The surface at issue is one helix and the loops beside it, on a bacterial ABM domain-containing protein. The helix offers the binder two basic side chains among several small or greasy ones, a run of threonines lies at its start, and a proline-bearing loop follows its end. The binder was an antibody Fv, whose VH and VL domains shared this surface.

Target, ABM domain-containing protein: MKTVVVRYQVKPEAASQNEELIRQVFVQLERERPAGLHYQVFRLQDGLGFLHVASSRGDGPQANPLTTLDAFRNFVANIKERCTEPPQTTLVQLIGKYDGLG

Starting antibody, VH followed by VL: VH: EVQLVESGGGLVQPGGSLRLSCAASGLPNYFVIESWVRQAPGKGLEWVSVFWFASFTKNADSVKGRFTISRDNSKNTLYLQMNSLRAEDTAVYYCARDDLFDFRVVWGQGTTVTVSS VL: DIQMTQSPSSLSASVGDRVTITCRASQSIYTDRNWYQQKPGKAPKLLIYATSNRYSGVPSRFSGSGSGTDFTLTISSLQPEDFAIYYCQEIDFRNLKITFGPGTKVDIK

Co-folded model of the target and the binder:
């Protein structure tokens, strides 16, 4: 399993559009429910930063189900125009997970 | 810095086959557009084949059914298998990589394919 | 059907001149639109990405702009090293297609 963290910042005038494009990705995910993906996106408190955390199984003909989604392709299509600078992508290793929300 | 190096070009007769290679330095990345672009002598740039996001391949109509793009992730190498070659396939073949999330765009220096009797 | 046009097909200009090259692209909104420079015997080099962003290391005399289906490359003060062929490009993320314009040859007198 591979986990990738992507962080970027968007132009102020693009922030609402960027969030809406991401919401459509999650609408499609909830409808199609592809296996082998854990995906979270956070809008940072400054309203301009975004953080994506994606985990997928890296051992098949499809490494990441996100790329099969029309909504994801819509999201990435203009990302260079929306960003103030290139995103930072980091491979990470899961050290621990606790899911105890009551 | 990522570098791309093409190889496998040469002189081949019509109807023959060649496999082009594009070796990449650096670590693999999944959110890339990897492509083959050719340029016939004195002509413009023509997109030939593309590997989208490590998931999808697509060929231009002019090479559909004859060319196949593929990748060997263990060697970080992109391939173009060219079958049933024709004189009009004579060109310099470039590989290119567009990294959508770091905005880097890299081209190789090209490899020459000549299809002639 | 996406067919990019590019004008002019060729031009000659003096050092210091302002040069403008225009492409007409598809109506699609899920696209990136780029400009490349190619010198004889060399691979293309990216100048402008996402319509108006200068690629790293590209001189400030190069700029891009556009709206709708039209986008332009401008060289504000032509230099002798700008002799090249210039190509526009469109990457269509919805239809999974890459298209190049036919090119503009710039000769410097």
């Amino acid at each position: 399993m591979k986990t990738v963290v992507v962080r970027y910042q968007v132009k102020p005038e693009a922030a609402s559009q960027n969030e809406e494009l991401i919401r459509q990705v999650f609408v499609q995910l909830e409808r199609e429910r592809p296996a082998g993906l854990h995906y979270q996106v956070f809008r940072l408190q400054d309203g301009l930063g975004f953080l994506h955390v994606a985990s997928s199984r890296g051992d098949g003909p499809q490494a990441n189900p996100l790329t099969t989604l029309d909504a994801f392709r819509n999201f990435v299509a203009n990302i260079k125009e929306r960003c103030t600078e290139p995103p930072q992508t980091t491979l990470v290793q899961l050290i621990g997970k606790y899911d105890g929300l009551g | 810095e990522v570098q791309l190096v093409e190889s496998g070009g040469g002189l081949v007769q019509p109807g023959g086959s060649l496999r082009l290679s594009c070796a990449a330095s650096g670590l693999p990345n999944y959110f890339v557009i990897e492509s083959w672009v050719r340029q016939a002598p004195g002509k413009g740039l023509e997109w030939v084949s593309v590997f989208w996001f490590a998931s999808f391949t697509k060929n231009a109509d002019s090479v559909k059914g004859r060319f196949t793009i593929s990748r060997d992730n263990s060697k970080n190498t992109l391939y173009l298998q060219m079958n049933s070659l024709r004189a009009e396939d004579t060109a310099v073949y470039y590989c290119a990589r567009d990294d959508l999330f770091d905005f880097r765009v890299v081209w190789g220096q090209g490899t020459t394919v000549t299809v002639s009797s | 059907d996406i067919q990019m046009t590019q004008s002019p097909s060729s031009l000659s200009a003096s050092v210091g001149d302002r040069v403008t090259i225009t492409c007409r692209a598809s109506q699609s909104i899920y696209t990136d639109r780029n400009w490349y420079q190619q010198k004889p015997g060399k691979a293309p080099k990216l100048l402008i990405y996402a319509t108006s962003n200068r690629y790293s290391g590209v001189p400030s005399r190069f700029s891009g702009s556009g709206s709708g289906t039209d986008f332009t490359l401008t060289i504000s003060s032509l230099q002798p090293e700008d002799f090249a062929i210039y190509y526009c490009q469109e990457i269509d993320f919805r239809n999974l297609k890459i298209t190049f314009g036919p090119g503009t040859k710039v000769d410097i007198k």

Residues are numbered sequentially along each chain, not by an antibody scheme. Every structure and every change in binding described here was computed by a model; none was measured.

In the starting model, VH covered most of the site. F31 and F53 lay against target T67, while S55 hydrogen-bonded to it. In CDR-H3, D98 formed a salt bridge with target K80, F101 rested on V76, I79 and P87, and F103 was set among K80, C83, P86 and P87. VL reached the middle and end of the helix: Y30 and F93 met at target A77, Y49 and A50 lay against K80, and L96 lay against R73. Each mutant below is compared with the parent sequence, meaning the best design up to that point.

### VH S55->Y/D102->M

S55->Y/D102->M likely made the antibody neither a tighter nor a looser binder than the parent sequence, which stayed as it was. In CDR-H2, S55 had hydrogen-bonded to target T67; Y55 instead lay against Q62 and T68. In CDR-H3, D102 had only brushed P86 and P87, and M102 kept a slight contact with P86. The tyrosine's larger surface may have made up for the lost hydrogen bond.

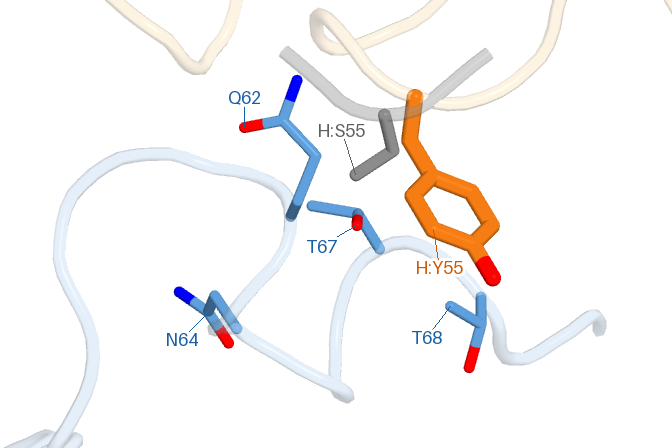
Close-up of VH S55->Y, with the old side chain in gray, the new one in orange and target residues Q62, N64, T67 and T68 in blue. Here and below, any dashes link polar atoms that lie close in one sampled model; the text goes by what most predictions agree on, which may be fewer bonds.

### VH D102->N

After D102->N, the antibody likely bound as before, and the parent sequence was kept. The mutation removed a negative charge at the same CDR-H3 position while changing the side chain's size very little. N102 still grazed target P86 but no longer P87, and the neighbouring F101 also lost its contact with P87. A charge facing prolines has no partner there, which may be why its removal mattered so little.

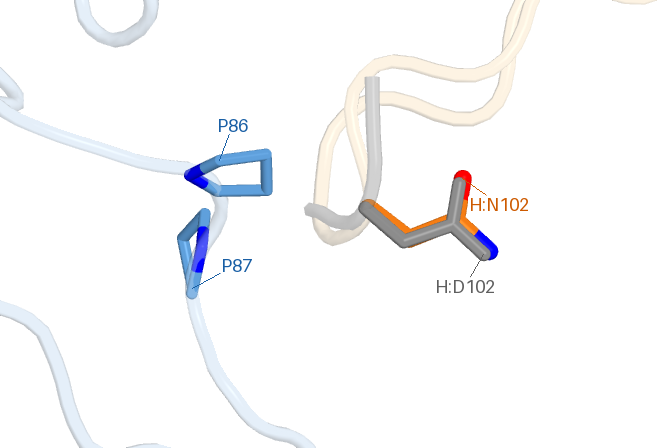
Close-up of VH D102->N beside target residues P86 and P87.

### VL L96->D

The L96->D mutant was predicted to associate with the target more readily than the parent sequence did, and D96 was carried forward. L96, in CDR-L3, had lain against target R73, a greasy side chain beside a charged one. D96 formed a salt bridge with that arginine, and the modelled antibody shifted somewhat on the surface. Since this was a single mutation, the predicted gain belongs to it, and the pairing of opposite charges is the likely reason.

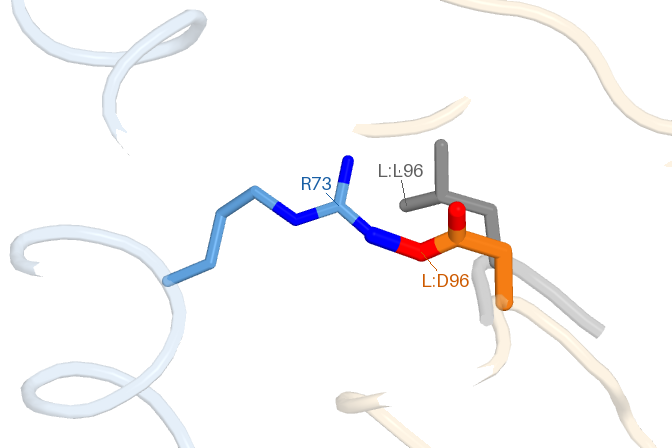
Close-up of VL L96->D at target residue R73.

### VL I29->D/Y49->T

I29->D/Y49->T likely made the antibody a much looser binder than the parent sequence, so neither mutation was kept. I29, in CDR-L1, had no lasting contact with the target. Y49, a framework residue, had covered target K80. The mutant could not be placed on the target with confidence, so its contacts are unknown. Threonine has no aromatic ring to lay against the lysine, which may have contributed, but the new charge at position 29 could equally be to blame.

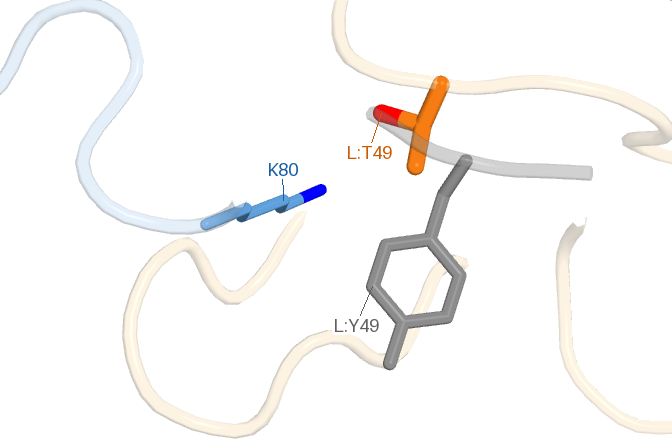
Close-up of VL Y49->T near target residue K80.

### VH F103->Y/VL T51->N

After F103->Y/T51->N, the antibody likely bound far more loosely, and the parent sequence stood. F103, in CDR-H3, had been in contact with target K80, C83, P86 and P87; T51, in CDR-L2, had only a glancing contact with E81. No trustworthy bound arrangement emerged for the mutant. Tyrosine keeps the ring but adds a hydroxyl, which may suit this largely greasy contact poorly. The share owed to T51->N cannot be separated out.

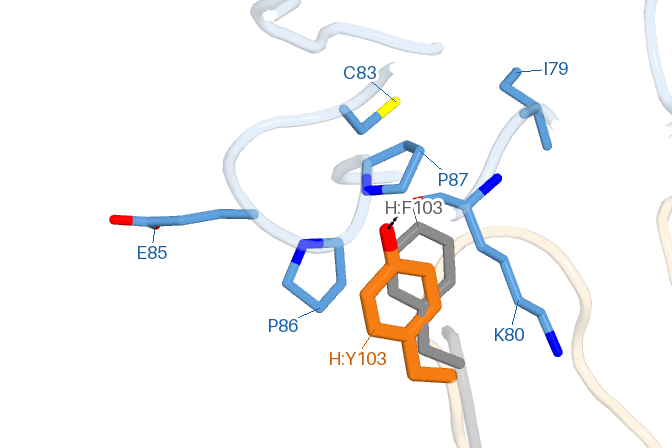
Close-up of VH F103->Y, with target residues I79, K80, C83, E85, P86 and P87.

### VH D98->E

The D98->E mutant was predicted to associate with the target less readily than the parent sequence did, and it was dropped. D98, in CDR-H3, had formed a salt bridge with target K80. E98 carried the same charge but held no steady contact, and the antibody moved on the surface. New contacts appeared, from VH F101 to V4 and N64 and from VL Y30 to Q88, without making up the predicted loss. The two side chains differ only in length, so the longer one probably fitted this spot less well.

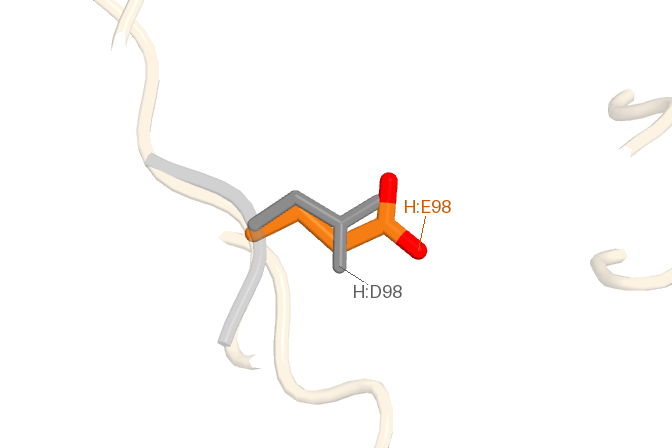
Close-up of VH D98->E, the old binder laid onto the new pose, with no target residue close enough to be drawn.

### VH F103->I/VL D32->E

F103->I/D32->E likely made the antibody a much looser binder than the parent sequence, which remained in place. F103 had the same four target neighbours as before, K80, C83, P86 and P87, while D32, in CDR-L1, hydrogen-bonded to target N78. Again the model gave no reliable placement. Isoleucine is greasy but smaller than phenylalanine and not aromatic, so it may have filled the site poorly. D32->E may also have played a part.

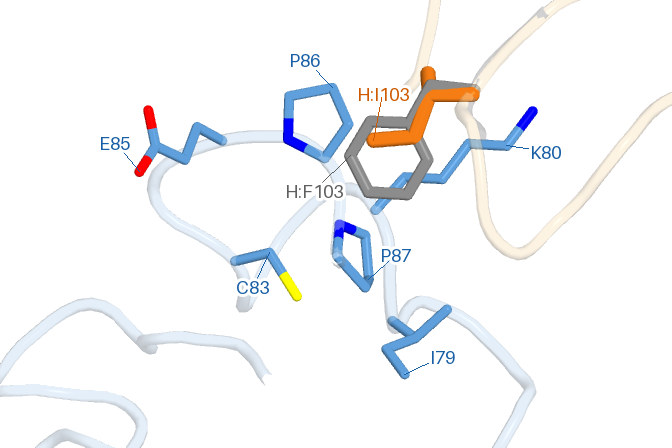
Close-up of VH F103->I, laid onto the earlier design's pose, with target residues I79, K80, C83, E85, P86 and P87.

### VH F56->D/F103->W

After F56->D/F103->W, the antibody likely bound about as before, and the parent sequence did not change. F56, in CDR-H2, had lain against target R73; D56 formed a salt bridge with it. W103 kept all four of the phenylalanine's contacts and added E85. The antibody shifted, and VL D32 gained a hydrogen bond to the backbone of N78. Tryptophan is large, aromatic and mostly greasy, which may be why it could stand in for phenylalanine.

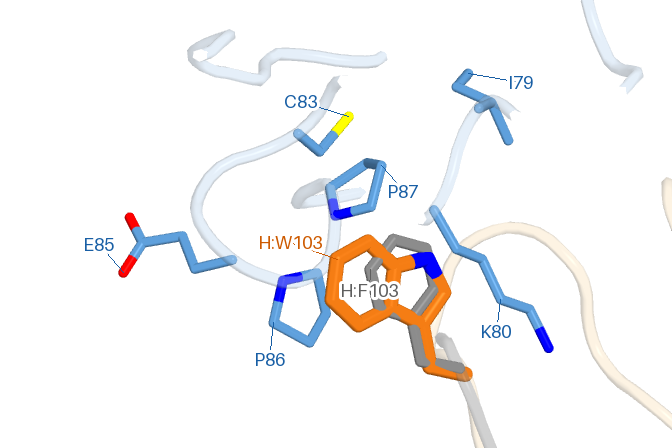
Close-up of VH F103->W among target residues I79, K80, C83, E85, P86 and P87.

### VH F103->R/VL T51->I

The F103->R/T51->I mutant was predicted to associate with the target far less readily than the parent sequence did, and neither mutation was retained. F103 had been in contact with K80 and the greasy residues around it, and T51 had touched E81 only lightly. The mutant had no dependable bound model. Arginine would bring a positive charge close to the target's own lysine, a likely source of repulsion, although T51->I was changed at the same time.

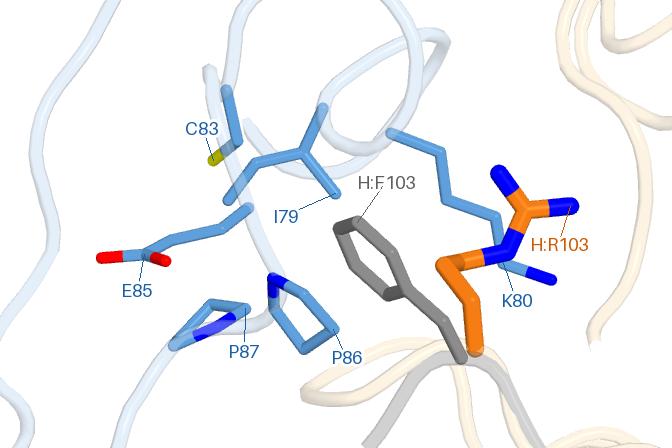
Close-up of VH F103->R, laid onto the earlier design's pose, with target residues I79, K80, C83, E85, P86 and P87.

### VL Y30->F/F93->L

Y30->F/F93->L likely made the antibody a looser binder than the parent sequence, which was kept. Y30, in CDR-L1, had touched target N78 slightly, and F93, in CDR-L3, had lain against A77. In a shifted arrangement, F30 met E85 and P86, while L93 met P86 and hydrogen-bonded to K80 through its backbone. VH L27 also reached T68. The mutant gained contacts as well as losing them, so the contacts do not explain the predicted loss, nor does the pair show which mutation caused it.

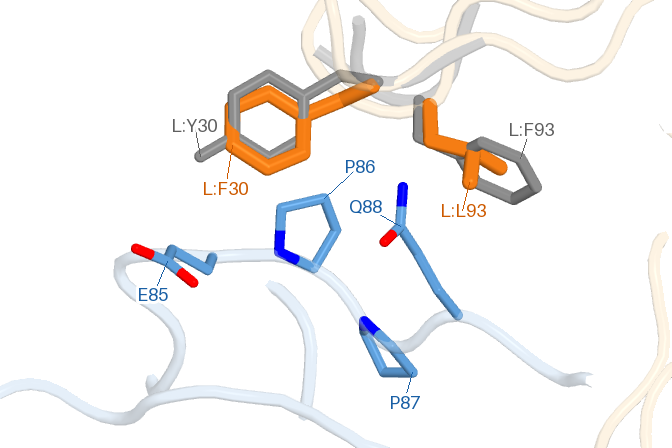
Close-up of VL F93->L and Y30->F, the old binder laid onto the new pose, with target residues E85, P86, P87 and Q88.

### VL I29->L

After I29->L, the antibody likely bound as before, and the parent sequence was unchanged. Neither side chain had a steady contact with the target. The antibody shifted a little, with D32 hydrogen-bonding to the backbone of N78 and F93 reaching V76. Leucine and isoleucine are alike in size and greasiness, so a small effect at a position away from the target is unsurprising.

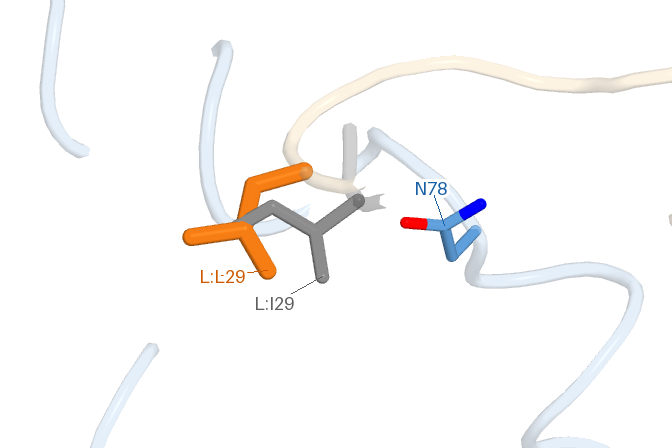
Close-up of VL I29->L, with target residue N78.

### VH F53->L/D102->K

The F53->L/D102->K mutant was predicted to associate with the target more readily than the parent sequence did, and both mutations were carried forward. F53, in CDR-H2, had lain against target T67, R73 and V76; L53 kept the first two. K102, like D102, only grazed P86. As the antibody shifted, VH F101 gained V76, a greasy match that may have offset the contact lost by position 53. The contacts do not otherwise account for the gain, and the two mutations cannot be ranked.

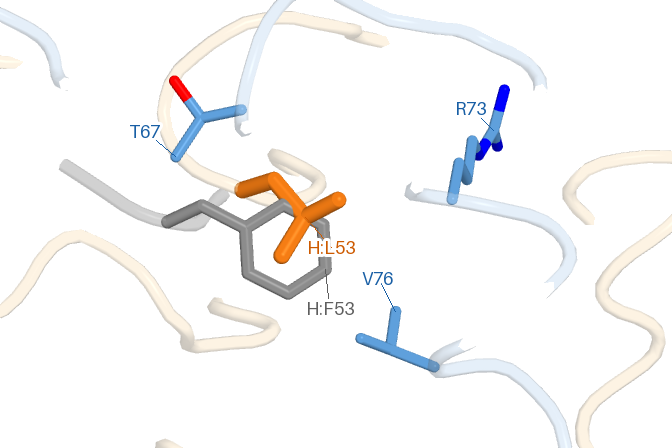
Close-up of VH F53->L, with target residues T67, R73 and V76.

### VH W52->F/VL T51->V

W52->F/T51->V likely made the antibody a tighter binder than the parent sequence, and both mutations joined it. W52, in CDR-H2, had lain against target R73, whereas F52 had no steady contact. V51 brushed E81, which T51 had not. The other gains were in VH: L53 hydrogen-bonded to T67 through its backbone, S55 reached T68, and the framework residue N73 hydrogen-bonded to the backbone of P61. The smaller ring at position 52 may have let its neighbours settle better, but the pair was never split.

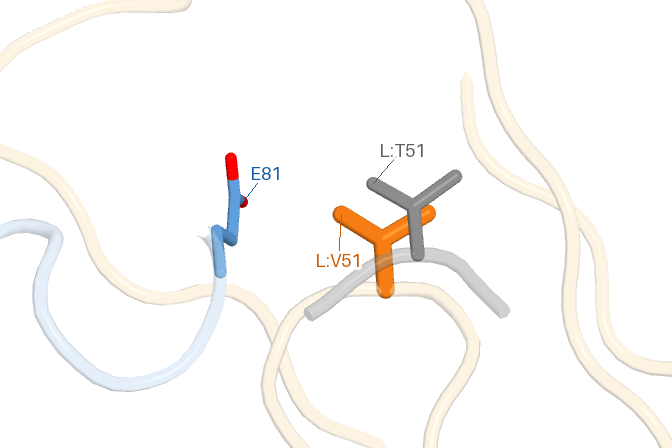
Close-up of VL T51->V, with target residue E81.

### VH L100->I/VL T31->S

After L100->I/T31->S, the antibody likely bound as before, and the parent sequence was retained. L100, in CDR-H3, had lain against target V76; I100 made only light contact with V76, I79 and K80. In CDR-L1, T31 had hydrogen-bonded to N78 through its backbone, and S31 did the same. A salt bridge between VL R33 and E81 disappeared. Both replacements were chemically close to the originals, which may explain the small net effect.

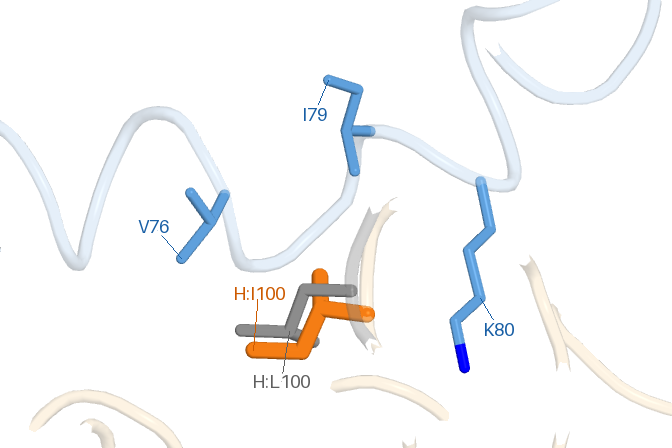
Close-up of VH L100->I, with target residues V76, I79 and K80.

### VH Y30->V/S55->A

The Y30->V/S55->A mutant was predicted to associate with the target as readily as the parent sequence did, and it did not replace it. Y30, in CDR-H1, had lain against target A63; V30 lightly touched P61, Q62, N64 and T67. S55 had hydrogen-bonded to T67, including its backbone, and met T68; A55 kept only a nonpolar contact with T67. VL lost the R33 salt bridge with E81 and the contact of F93 with R73. Hydrogen bonds at position 55 may add little net binding, since water can satisfy the same groups.

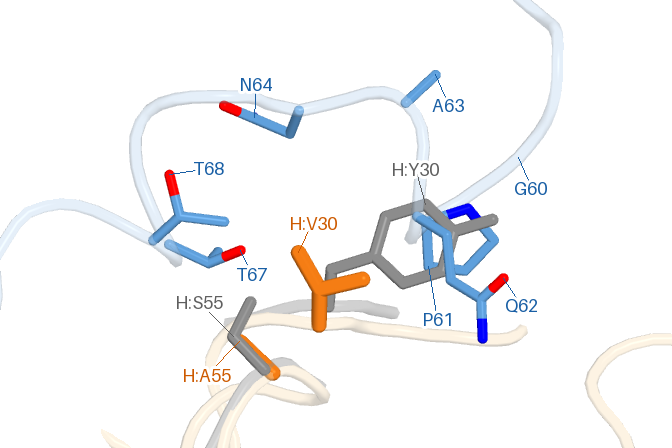
Close-up of VH Y30->V and S55->A, with target residues G60, P61, Q62, A63, N64, T67 and T68.

### The final design

The best design overall was the parent sequence left by W52->F/T51->V. It carried VH W52->F, F53->L and D102->K with VL T51->V and L96->D, and was predicted to bind far more tightly than the starting antibody. Confidence in its modelled interface was moderate.

Final antibody, VH followed by VL: VH: EVQLVESGGGLVQPGGSLRLSCAASGLPNYFVIESWVRQAPGKGLEWVSVFFLASFTKNADSVKGRFTISRDNSKNTLYLQMNSLRAEDTAVYYCARDDLFKFRVVWGQGTTVTVSS VL: DIQMTQSPSSLSASVGDRVTITCRASQSIYTDRNWYQQKPGKAPKLLIYAVSNRYSGVPSRFSGSGSGTDFTLTISSLQPEDFAIYYCQEIDFRNDKITFGPGTKVDIK

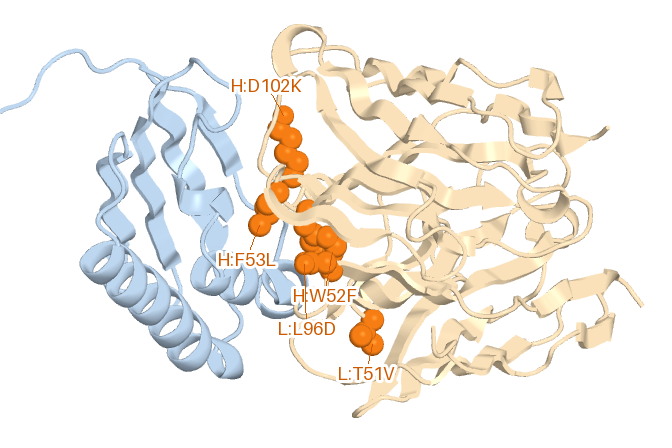
The whole final complex, with the target in pale blue, the binder in pale orange and the side chains that differ from the start as orange spheres.

### What this target wants from a binder

The predictions favored acids placed to meet the helix's basic residues. An aspartate at VL 96 paired with target R73, and this was a gain from a single mutation. At VH 98, aspartate served K80 and the longer glutamate did not, so reach mattered as well as charge.

They also favored a large, mostly greasy aromatic at VH 103, against K80, C83, P86 and P87. Phenylalanine and tryptophan were both tolerated there; tyrosine, isoleucine and arginine are best avoided, though each was tested alongside a VL mutation. Keeping VL Y49 over K80, and Y30 and F93 near the helix, is a sensible but less certain choice, because those losses also came from pairs.

In CDR-H2, phenylalanine at VH 52 and leucine at VH 53 accompanied gains, each with a partner that may share the credit. VH 55 and 102 were forgiving: changes there, alone or paired, never brought a predicted loss. The predictions thus favor settling the charge pairs and the aromatic at VH 103 first, and leaving the forgiving positions for other needs.